Client: What is the target?

Consultant: A SPOR domain-containing protein from Acidobacteriota, possibly just one domain of it. The site spans strands and loops, with helices alongside.

Client: The target sequence is: MLILQSETKFANGRYPSRIVLRQVKSSLYATHIKIMPPDAEPYFILGCYFSKLEEAKANFRKRCEEIGVSTEPDVIFGQNAN

The starting antibody Fv is: VH: QVQLQESGPGLVKPSETLSLTCTVSGGSISSGIYIWGWIRQPPGKGLEWIGSIIPRVMTGYNPSLKSRVTISVDTSKNQFSLKMNSMTAADTAVYYCARLDPGVGYGDSYDPDIYFAYWGQGTLVTVSS VL: QSALTQPPSVSGAPGQRVAISCTGSSAYIGPGNKVHWYQQLPRTAPKLLIYGNSNRPSGVPDRFSGSQSGTSASLVITGLQPEDEADYFCQSLLTSTPSSVFGTGTKVTVL

Computed backbone of the complex, before any changes:
């Protein structure tokens, strides 16, 4: 389950990427770098794992700051929420 | 089997720029999932990570070296390179290139590990006038 | 001033148990940061010994084991052999970038 994500970082010669915070399973949260190649499925690397959501959120903010991106504002369209 | 081999000058003068190249054989560096790193070791001393690159994704550098280090990739030659400016006697070391084998995970497994599974044999770089 | 500190040396007789600590702050060793260990024989490149705190790659004898607790990790060698005389380094991932740091290194001497 996606909880937070950063804005997408674009750079010349690089795939678009973003920081994500997900719930992986009950009481397990992870931050990752999501890599989005234009012609392939996205994949995730460099995961950090936490049992507490607030620790994962702190790590997410730290990782966003390290690469110079902001948290993406939530835009919820109730018609496609599932 | 993936093999890595360092090449470049063994002697560099103070204040000059070091250029080293790592040639990869038995595998391709164009994948976006492997991490390619440079590590050095002064004679009789410990290992110091210099920096790593995930091609087309990102680079990371040791904060103490970041201002004078650049790592780049040439996918057509299956090579990645290190440039280090403003060399001093303190930079005399054996320089290794290495591949990290990260796990790639989505949501359902243990944390991928980042460790240096494949190393070159190393090349001594001496900084002397 | 390395971020991961190891004892400079440890020693033991053949057959004995030795342990090598690797300590750092929670930025380097903790819930999201796993520790890896390398063996370096004289004048050779380092070789991966333990990854992900406690996993042995194929070909590493089971007398080598690793663990992590708090901000500390440990490599244990049981049944110490003469060929285990080498330098041992811990390593951890620092941040969201492919950043890494090595411990200060430990020389193991077999008496």
């Amino acid at each position: 389950m996606l909880i937070l994500q950063s804005e997408t970082k674009f750079a010349n010669g690089r795939y678009p990427s973003r920081i994500v915070l997900r719930q992986v399973k009950s009481s397990l949260y992870a931050t990752h770098i999501k890599i989005m190649p234009p012609d392939a499925e996205p994949y995730f690397i460099l995961g950090c794992y936490f049992s507490k959501l607030e620790e994962a959120k702190a790590n997410f903010r730290k990782r966003c700051e390290e690469i110079g991106v902001s948290t993406e504002p939530d835009v919820i369209f109730g018609q496609n929420a599932n | 089997q993936v093999q890595l081999q360092e090449s470049g000058p063994g002697l560099v003068k103070p204040s000059e720029t070091l250029s080293l190249t790592c040639t990869v054989s038995g595998g391709s560096i164009s994948s976006g999932i492997y991490i390619w790193g440079w590590i050095r070791q002064p004679p009789g001393k410990g290992l110091e990570w210099i920096g790593s690159i995930i091609p087309r994704v990102m680079t990371g550098y040791n904060p103490s070296l970041k201002s004078r280090v650049t790592i780049s990739v040439d996918t057509s030659k299956n090579q990645f390179s290190l440039k280090m400016n403003s060399m001093t006697a303190a930079d005399t070391a054996v320089y290794y290139c290495a591949r990290l084998d990260p796990g790639v995970g989505y949501g359902d497994s243990y944390d991928p590990d980042i460790y240096f599974a494949y190393w070159g044999q190393g090349t001594l770089v001496t900084v002397s006038s | 001033q390395s971020a991961l500190t190891q004892p400079p040396s440890v020693s033991g007789a053949p057959g004995q148990r030795v342990a090598i600590s690797c300590t750092g702050s929670s930025a380097y060793i903790g819930p999201g940061n796993k520790v890896h260990w390398y063996q370096q024989l004289p004048r050779t490149a380092p070789k991966l010994l333990i990854y992900g705190n406690s996993n042995r790659p194929s070909g590493v004898p089971d007398r080598f084991s690793g663990s992590q607790s708090g901000t500390s990790a440990s490599l244990v060698i049981t049944g110490l052999q003469p060929e285990d005389e080498a330098d041992y380094f811990c390593q951890s991932l620092l941040t969201s970038t492919p950043s890494s740091v090595f411990g200060t290194g430990t020389k193991v001497t077999v008496l």

Consultant: H: and L: mark the heavy and light chains, each numbered sequentially; unprefixed residues are the target's. All structures and outcomes here are computed, not measured.

Client: The first design has lysine in place of H:Ile33, which rests on Tyr43, and alanine in place of H:Gly107, which has no steady contact. Does binding improve, suffer or hold?

Consultant: It is predicted to improve, making this the current lead. The pose shifts: H:Lys33 still lies against Tyr43, H:Tyr106 joins it, and H:Ala107 grazes Arg22 and Phe44. Fuller coverage of the Tyr43 ring may explain the gain.

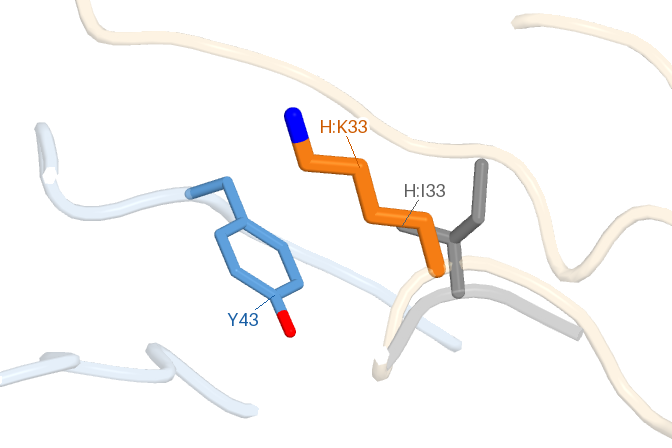
Lysine in place of H:Ile33 beside Tyr43, with old side chains gray, new ones orange and target residues blue. These views use one predicted model apiece and draw its polar contacts as dashes; the text follows the consensus of the predictions, so the two can differ.

Client: Next is glycine in place of H:Val57, which contacts Arg14 and Ile35; threonine in place of H:Asp111, hydrogen-bonded to Tyr49; and asparagine in place of L:Ser96, which brushes Glu66. Does it attach better?

Consultant: No, far less well in the prediction. L:Asn96 bonds to Arg63 and Glu66, but H:Gly57 loses Ile35. Heavy CDR3 also loses its Tyr43 packing and the backbone bond from H:Gly105 to Phe44, probably outweighing the polar gains.

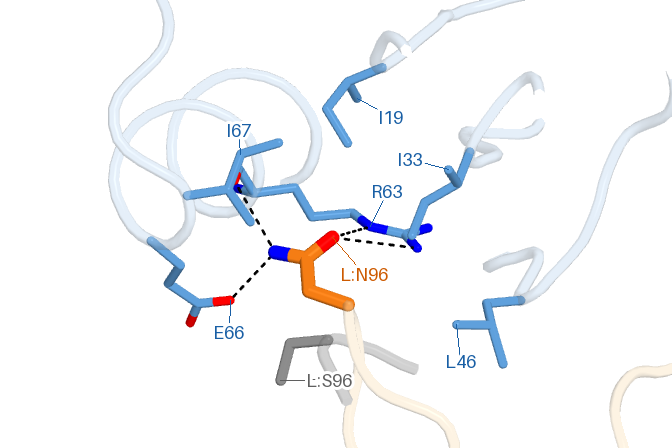
Asparagine in place of L:Ser96, near Arg63, Glu66 and Ile67.

Client: Take phenylalanine in place of H:Ile35, which grazes Leu46; methionine in place of H:Val104, which sits on Tyr43; and tryptophan in place of H:Asp111, Tyr49's partner. Better, worse or the same?

Consultant: Far worse, as modelled. H:Phe35 presses on Leu46, but H:Met104 loses contact and H:Trp111 only skims Tyr49. The added bulk may force the accompanying pose shift, which breaks the Phe44 backbone bond.

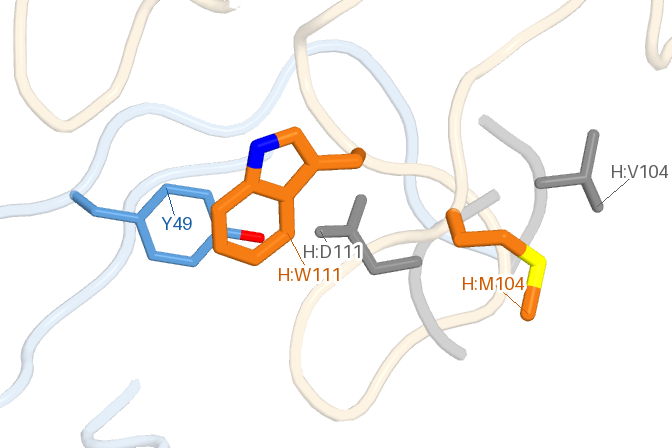
Tryptophan in place of H:Asp111 and methionine in place of H:Val104, with Tyr49, the old binder overlaid on the new pose.

Client: Consider leucine in place of H:Val104, on Tyr43; asparagine in place of H:Ala107, close to Arg22 and Phe44; and leucine in place of H:Ser109, close to Arg22. Is it less sticky?

Consultant: Yes, by prediction. H:Leu104 and H:Asn107 make no steady contact, H:Leu109 just reaches Tyr49, and the Phe44 bond disappears. Compact, branched valine may suit H:104 better than longer side chains.

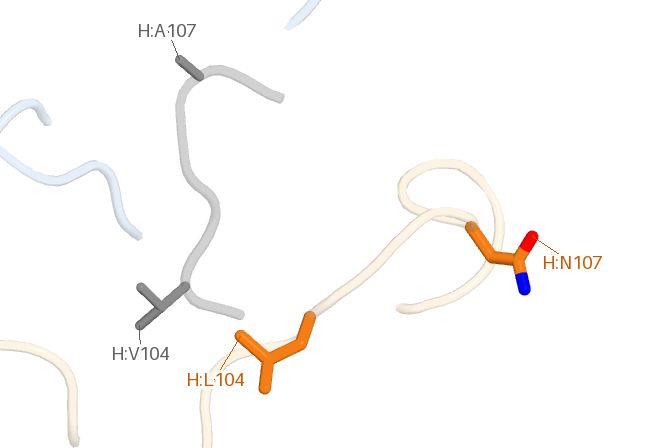
Leucine in place of H:Val104 and asparagine in place of H:Ala107, the old binder overlaid on the new pose, with no target residue near enough to draw.

Client: Now glutamate in place of H:Arg56, bonded to Gly13 and Tyr15; leucine in place of H:Val57, against Arg14 and Ile35; and arginine in place of L:Leu93, skimming Leu46. What is your estimate?

Consultant: Predicted binding holds, and the current lead stays. In a shifted pose, H:Glu56 meets Ala11, H:Leu57 reaches Lys9, Ile33 and Ile67, and L:Arg93 bonds to the Gly47 backbone. These gains seem to offset heavy CDR1 leaving Tyr43.

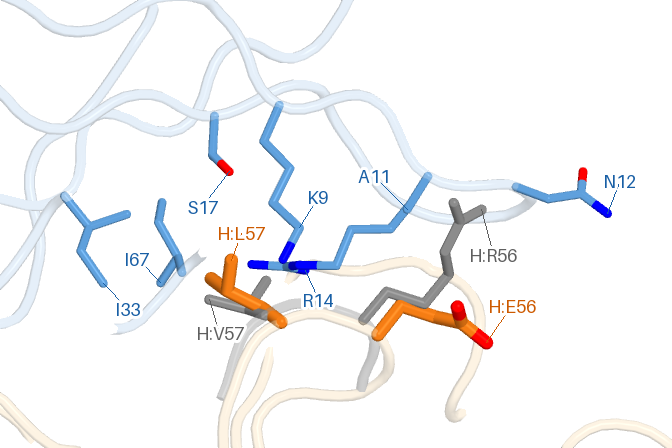
Leucine in place of H:Val57 and glutamate in place of H:Arg56, near Lys9, Ala11, Arg14 and Ile33, the old binder overlaid on the new pose.

Client: What about tryptophan in place of H:Leu100, which has no steady contact; leucine in place of L:Pro31, grazing Tyr49; and threonine in place of L:Ser96, grazing Glu66? Does it attach better?

Consultant: Yes, in the model, and it becomes the current lead. L:Leu31 settles against Leu28, Tyr49 and Phe50, and L:Thr96 against Arg63. Burying nonpolar surface plausibly helps; contacts reveal no role for H:Trp100.

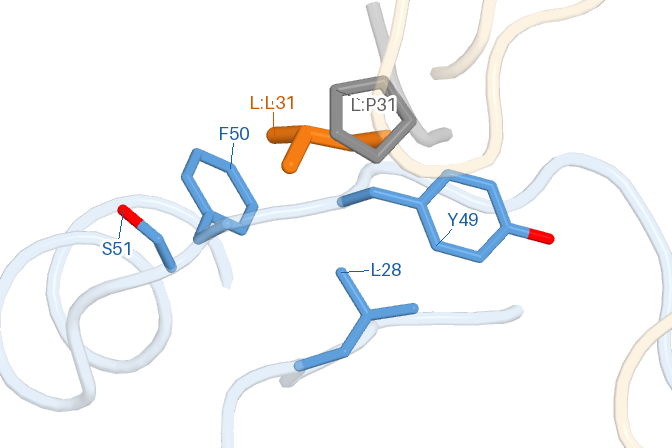
Leucine in place of L:Pro31, near Leu28, Tyr49 and Phe50, the old binder overlaid on the new pose.

Client: Then tryptophan in place of H:Tyr106, on Glu41 and Tyr43; methionine in place of L:Leu31, on Leu28, Tyr49 and Phe50; and glutamine in place of L:Gly32, near Tyr49. How does it compare?

Consultant: Worse, as computed. H:Trp106 relocates to Val24, Lys25 and Tyr49, and L:Gln32 bonds to the Tyr49 backbone. But L:Met31 loses contact and H:Val104 leaves Tyr43 and Ile45, probably too much packing to replace.

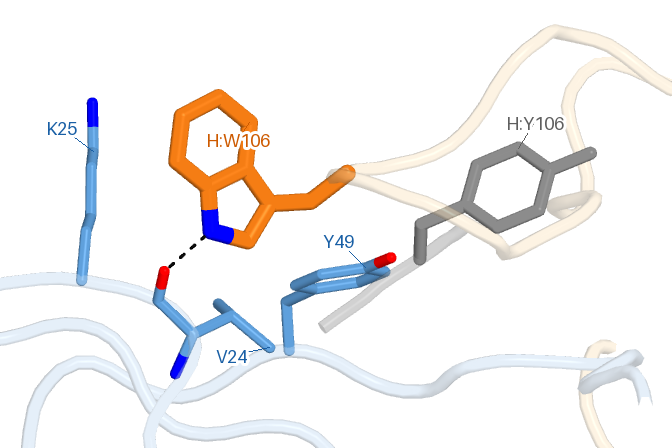
Tryptophan in place of H:Tyr106, near Val24, Lys25 and Tyr49, the old binder overlaid on the new pose.

Client: Take aspartate in place of H:Gly105, backbone-bonded to Phe44; glutamine in place of L:Gly32, near Tyr49; and glutamate in place of L:Thr95, touching Gly47, Cys48 and Arg63. Less sticky?

Consultant: Yes, much less by prediction. L:Glu95 forms a salt bridge with Lys62 and L:Gln32 bonds to Tyr49, but H:Asp105 loses Phe44. That backbone pairing may need glycine's small size and flexibility.

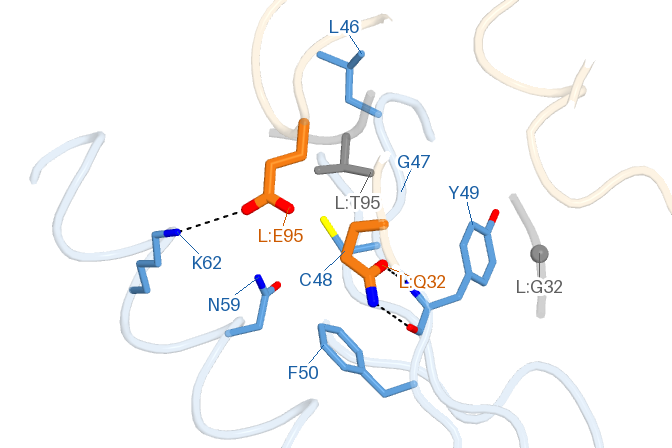
Glutamate in place of L:Thr95 and glutamine in place of L:Gly32, near Cys48, Tyr49 and Lys62.

Client: Estimate the effect of glycine in place of H:Ala107, skimming Arg22 and Phe44; proline in place of L:Leu31, on Leu28, Tyr49 and Phe50; and leucine in place of L:Pro98, skimming Leu46.

Consultant: Predicted binding improves, giving a new current lead. The restored H:Gly107 makes a backbone bond to Arg22, and the restored L:Pro31 keeps only Phe50. L:Leu98, H:Pro102 and L:Thr95 close around Leu46, and enclosing that hydrophobic side chain plausibly contributes.

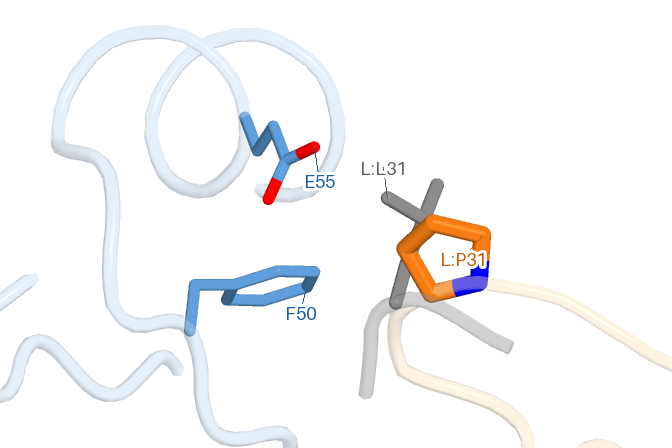
Proline in place of L:Leu31, near Phe50 and Glu55, the old binder overlaid on the new pose.

Client: Does it attach better with valine in place of H:Ile114, which lacks steady contact, and serine in place of L:Thr96, which lies against Arg63 and Glu66 and hydrogen-bonds to the latter?

Consultant: No, about as before in the model, so neither is kept. H:Val114 stays clear of the target. L:Ser96 retains Arg63 packing and the Glu66 bond, suggesting threonine's methyl is dispensable.

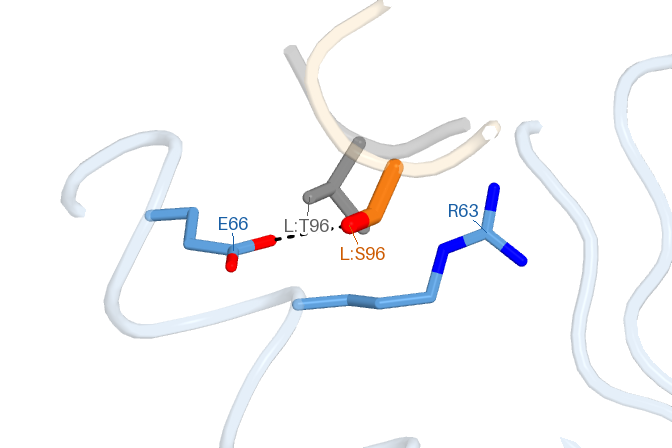
Serine in place of L:Thr96, beside Arg63 and Glu66.

Client: Next, valine in place of H:Gly32, backbone-bonded to Tyr43; asparagine in place of L:Pro31, on Phe50; and glutamine in place of L:Thr96, against Arg63 and Glu66. Better, worse or the same?

Consultant: Predicted to be far worse. H:Val32 adds packing on Tyr15 and Tyr43, but H:Lys33 comes off Tyr43, perhaps crowded out. Polar L:Asn31 only brushes Phe50 and Glu55, and L:Gln96 loses Glu66.

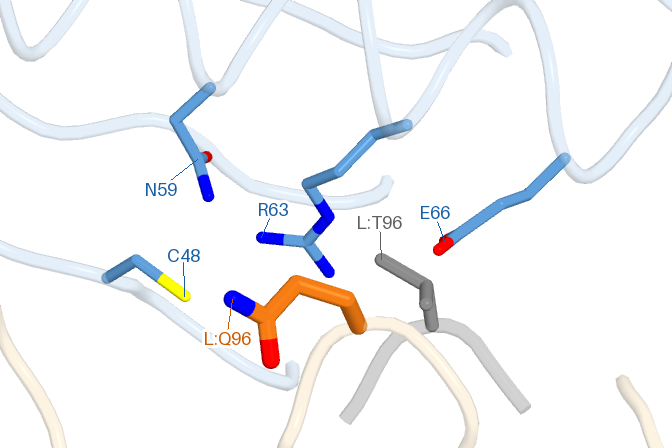
Glutamine in place of L:Thr96, near Arg63 and Glu66.

Client: Is it less sticky with serine in place of H:Arg56, bonded to Gly13 and Tyr15, and histidine in place of H:Tyr106, on Glu41 and Tyr43?

Consultant: Yes, much less, as computed. H:Ser56 keeps Tyr15 but drops the Gly13 bond, while H:His106 and H:Lys33 both leave Tyr43. Uncovering that ring is a likely cost.

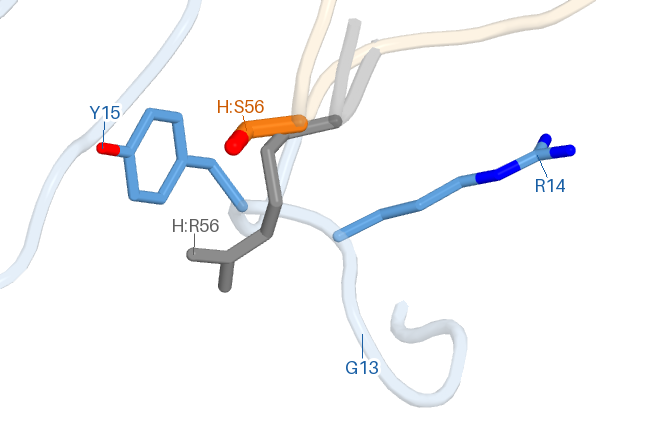
Serine in place of H:Arg56, beside Gly13, Arg14 and Tyr15.

Client: Estimate the effect of lysine in place of H:Arg56, with those same contacts; serine in place of H:Gly103, grazing Phe44 through Leu46; and arginine in place of L:Gly32, grazing Cys48 through Phe50.

Consultant: Predicted binding suffers greatly. H:Lys56 keeps the charge but misses Gly13, and H:Ser103 adds no contact. L:Arg32 takes over Phe50 from L:Pro31, and H:Pro102 leaves Leu46, so disturbed packing may share the blame.

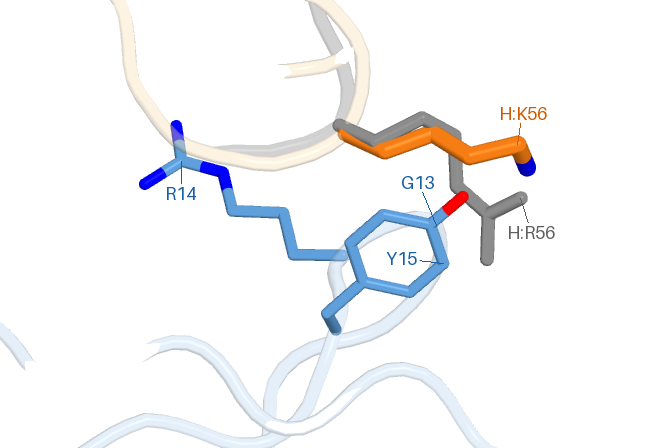
Lysine in place of H:Arg56, beside Gly13, Arg14 and Tyr15.

Client: Consider phenylalanine in place of H:Pro102, on Ile45 and Leu46; histidine in place of L:Pro31, on Phe50; and tyrosine in place of L:Gly32, skimming Cys48 through Phe50. Does it attach better?

Consultant: No, far less well by prediction. L:Tyr32 lies against Tyr49 and Phe50, but L:His31 loses contact and H:Phe102 keeps only Ile45. The prolines may hold loop shapes that aromatic rings cannot.

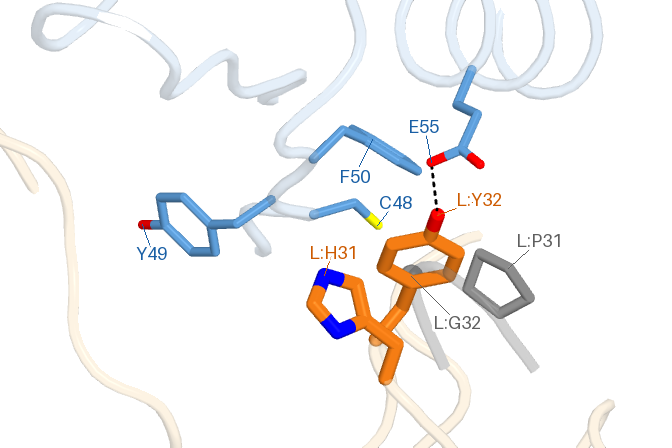
Tyrosine in place of L:Gly32 and histidine in place of L:Pro31, near Tyr49 and Phe50.

Client: How does it compare with aspartate in place of H:Ile114, off the target, and serine in place of L:Thr96, against Arg63 and Glu66?

Consultant: About the same in the model, and the current lead stands. L:Ser96 again bonds to Glu66, H:Tyr110 gains Lys25, and H:Asp114 makes no steady contact, which probably explains why a charge is tolerated.

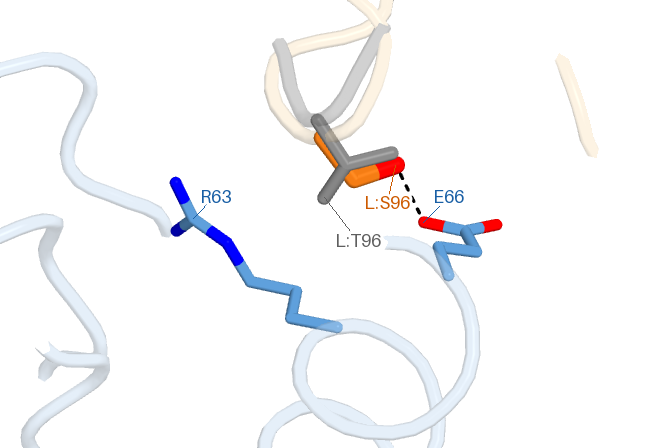
Serine in place of L:Thr96, with Arg63 and Glu66.

Client: Which design is best overall?

Consultant: The one carrying H:Lys33, H:Trp100, L:Thr96 and L:Leu98. It is predicted to bind far better than the start, with a confidently modelled interface.

Its sequence is: VH: QVQLQESGPGLVKPSETLSLTCTVSGGSISSGKYIWGWIRQPPGKGLEWIGSIIPRVMTGYNPSLKSRVTISVDTSKNQFSLKMNSMTAADTAVYYCARWDPGVGYGDSYDPDIYFAYWGQGTLVTVSS VL: QSALTQPPSVSGAPGQRVAISCTGSSAYIGPGNKVHWYQQLPRTAPKLLIYGNSNRPSGVPDRFSGSQSGTSASLVITGLQPEDEADYFCQSLLTTTLSSVFGTGTKVTVL

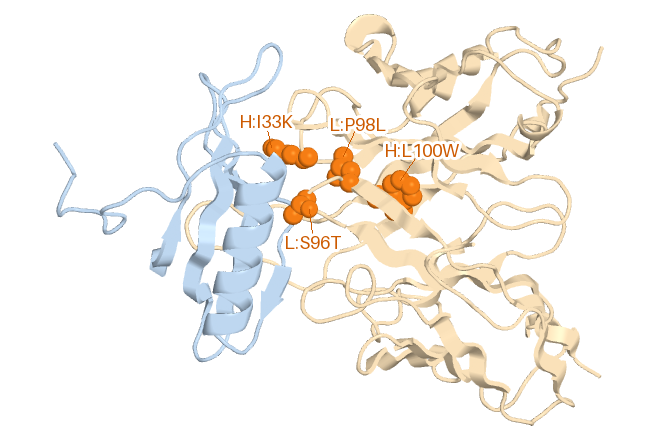
The final complex, target pale blue and binder pale orange, with side chains that differ from the start as orange spheres.

Client: What does this target want from a binder?

Consultant: Substitutions came in groups, so individual roles are inferred. The predictions favor covering Tyr43 with H:Lys33, compact H:Val104 and aromatic H:Tyr106, and surrounding Leu46 with nonpolar H:Ile54, H:Pro102 and L:Leu98. They favor glycines at H:105 and H:107 for backbone bonds to Phe44 and Arg22. Around this core, H:Arg56 holds Gly13 and Tyr15, H:Tyr110 and H:Pro112 cover Tyr49, proline or leucine at L:31 meets Phe50, and a small hydroxyl side chain at L:96 reaches Glu66.

They disfavor longer side chains at H:104, replacing L:Gly32 with something large, and gaining peripheral polar contacts at the expense of the Phe44 backbone bond.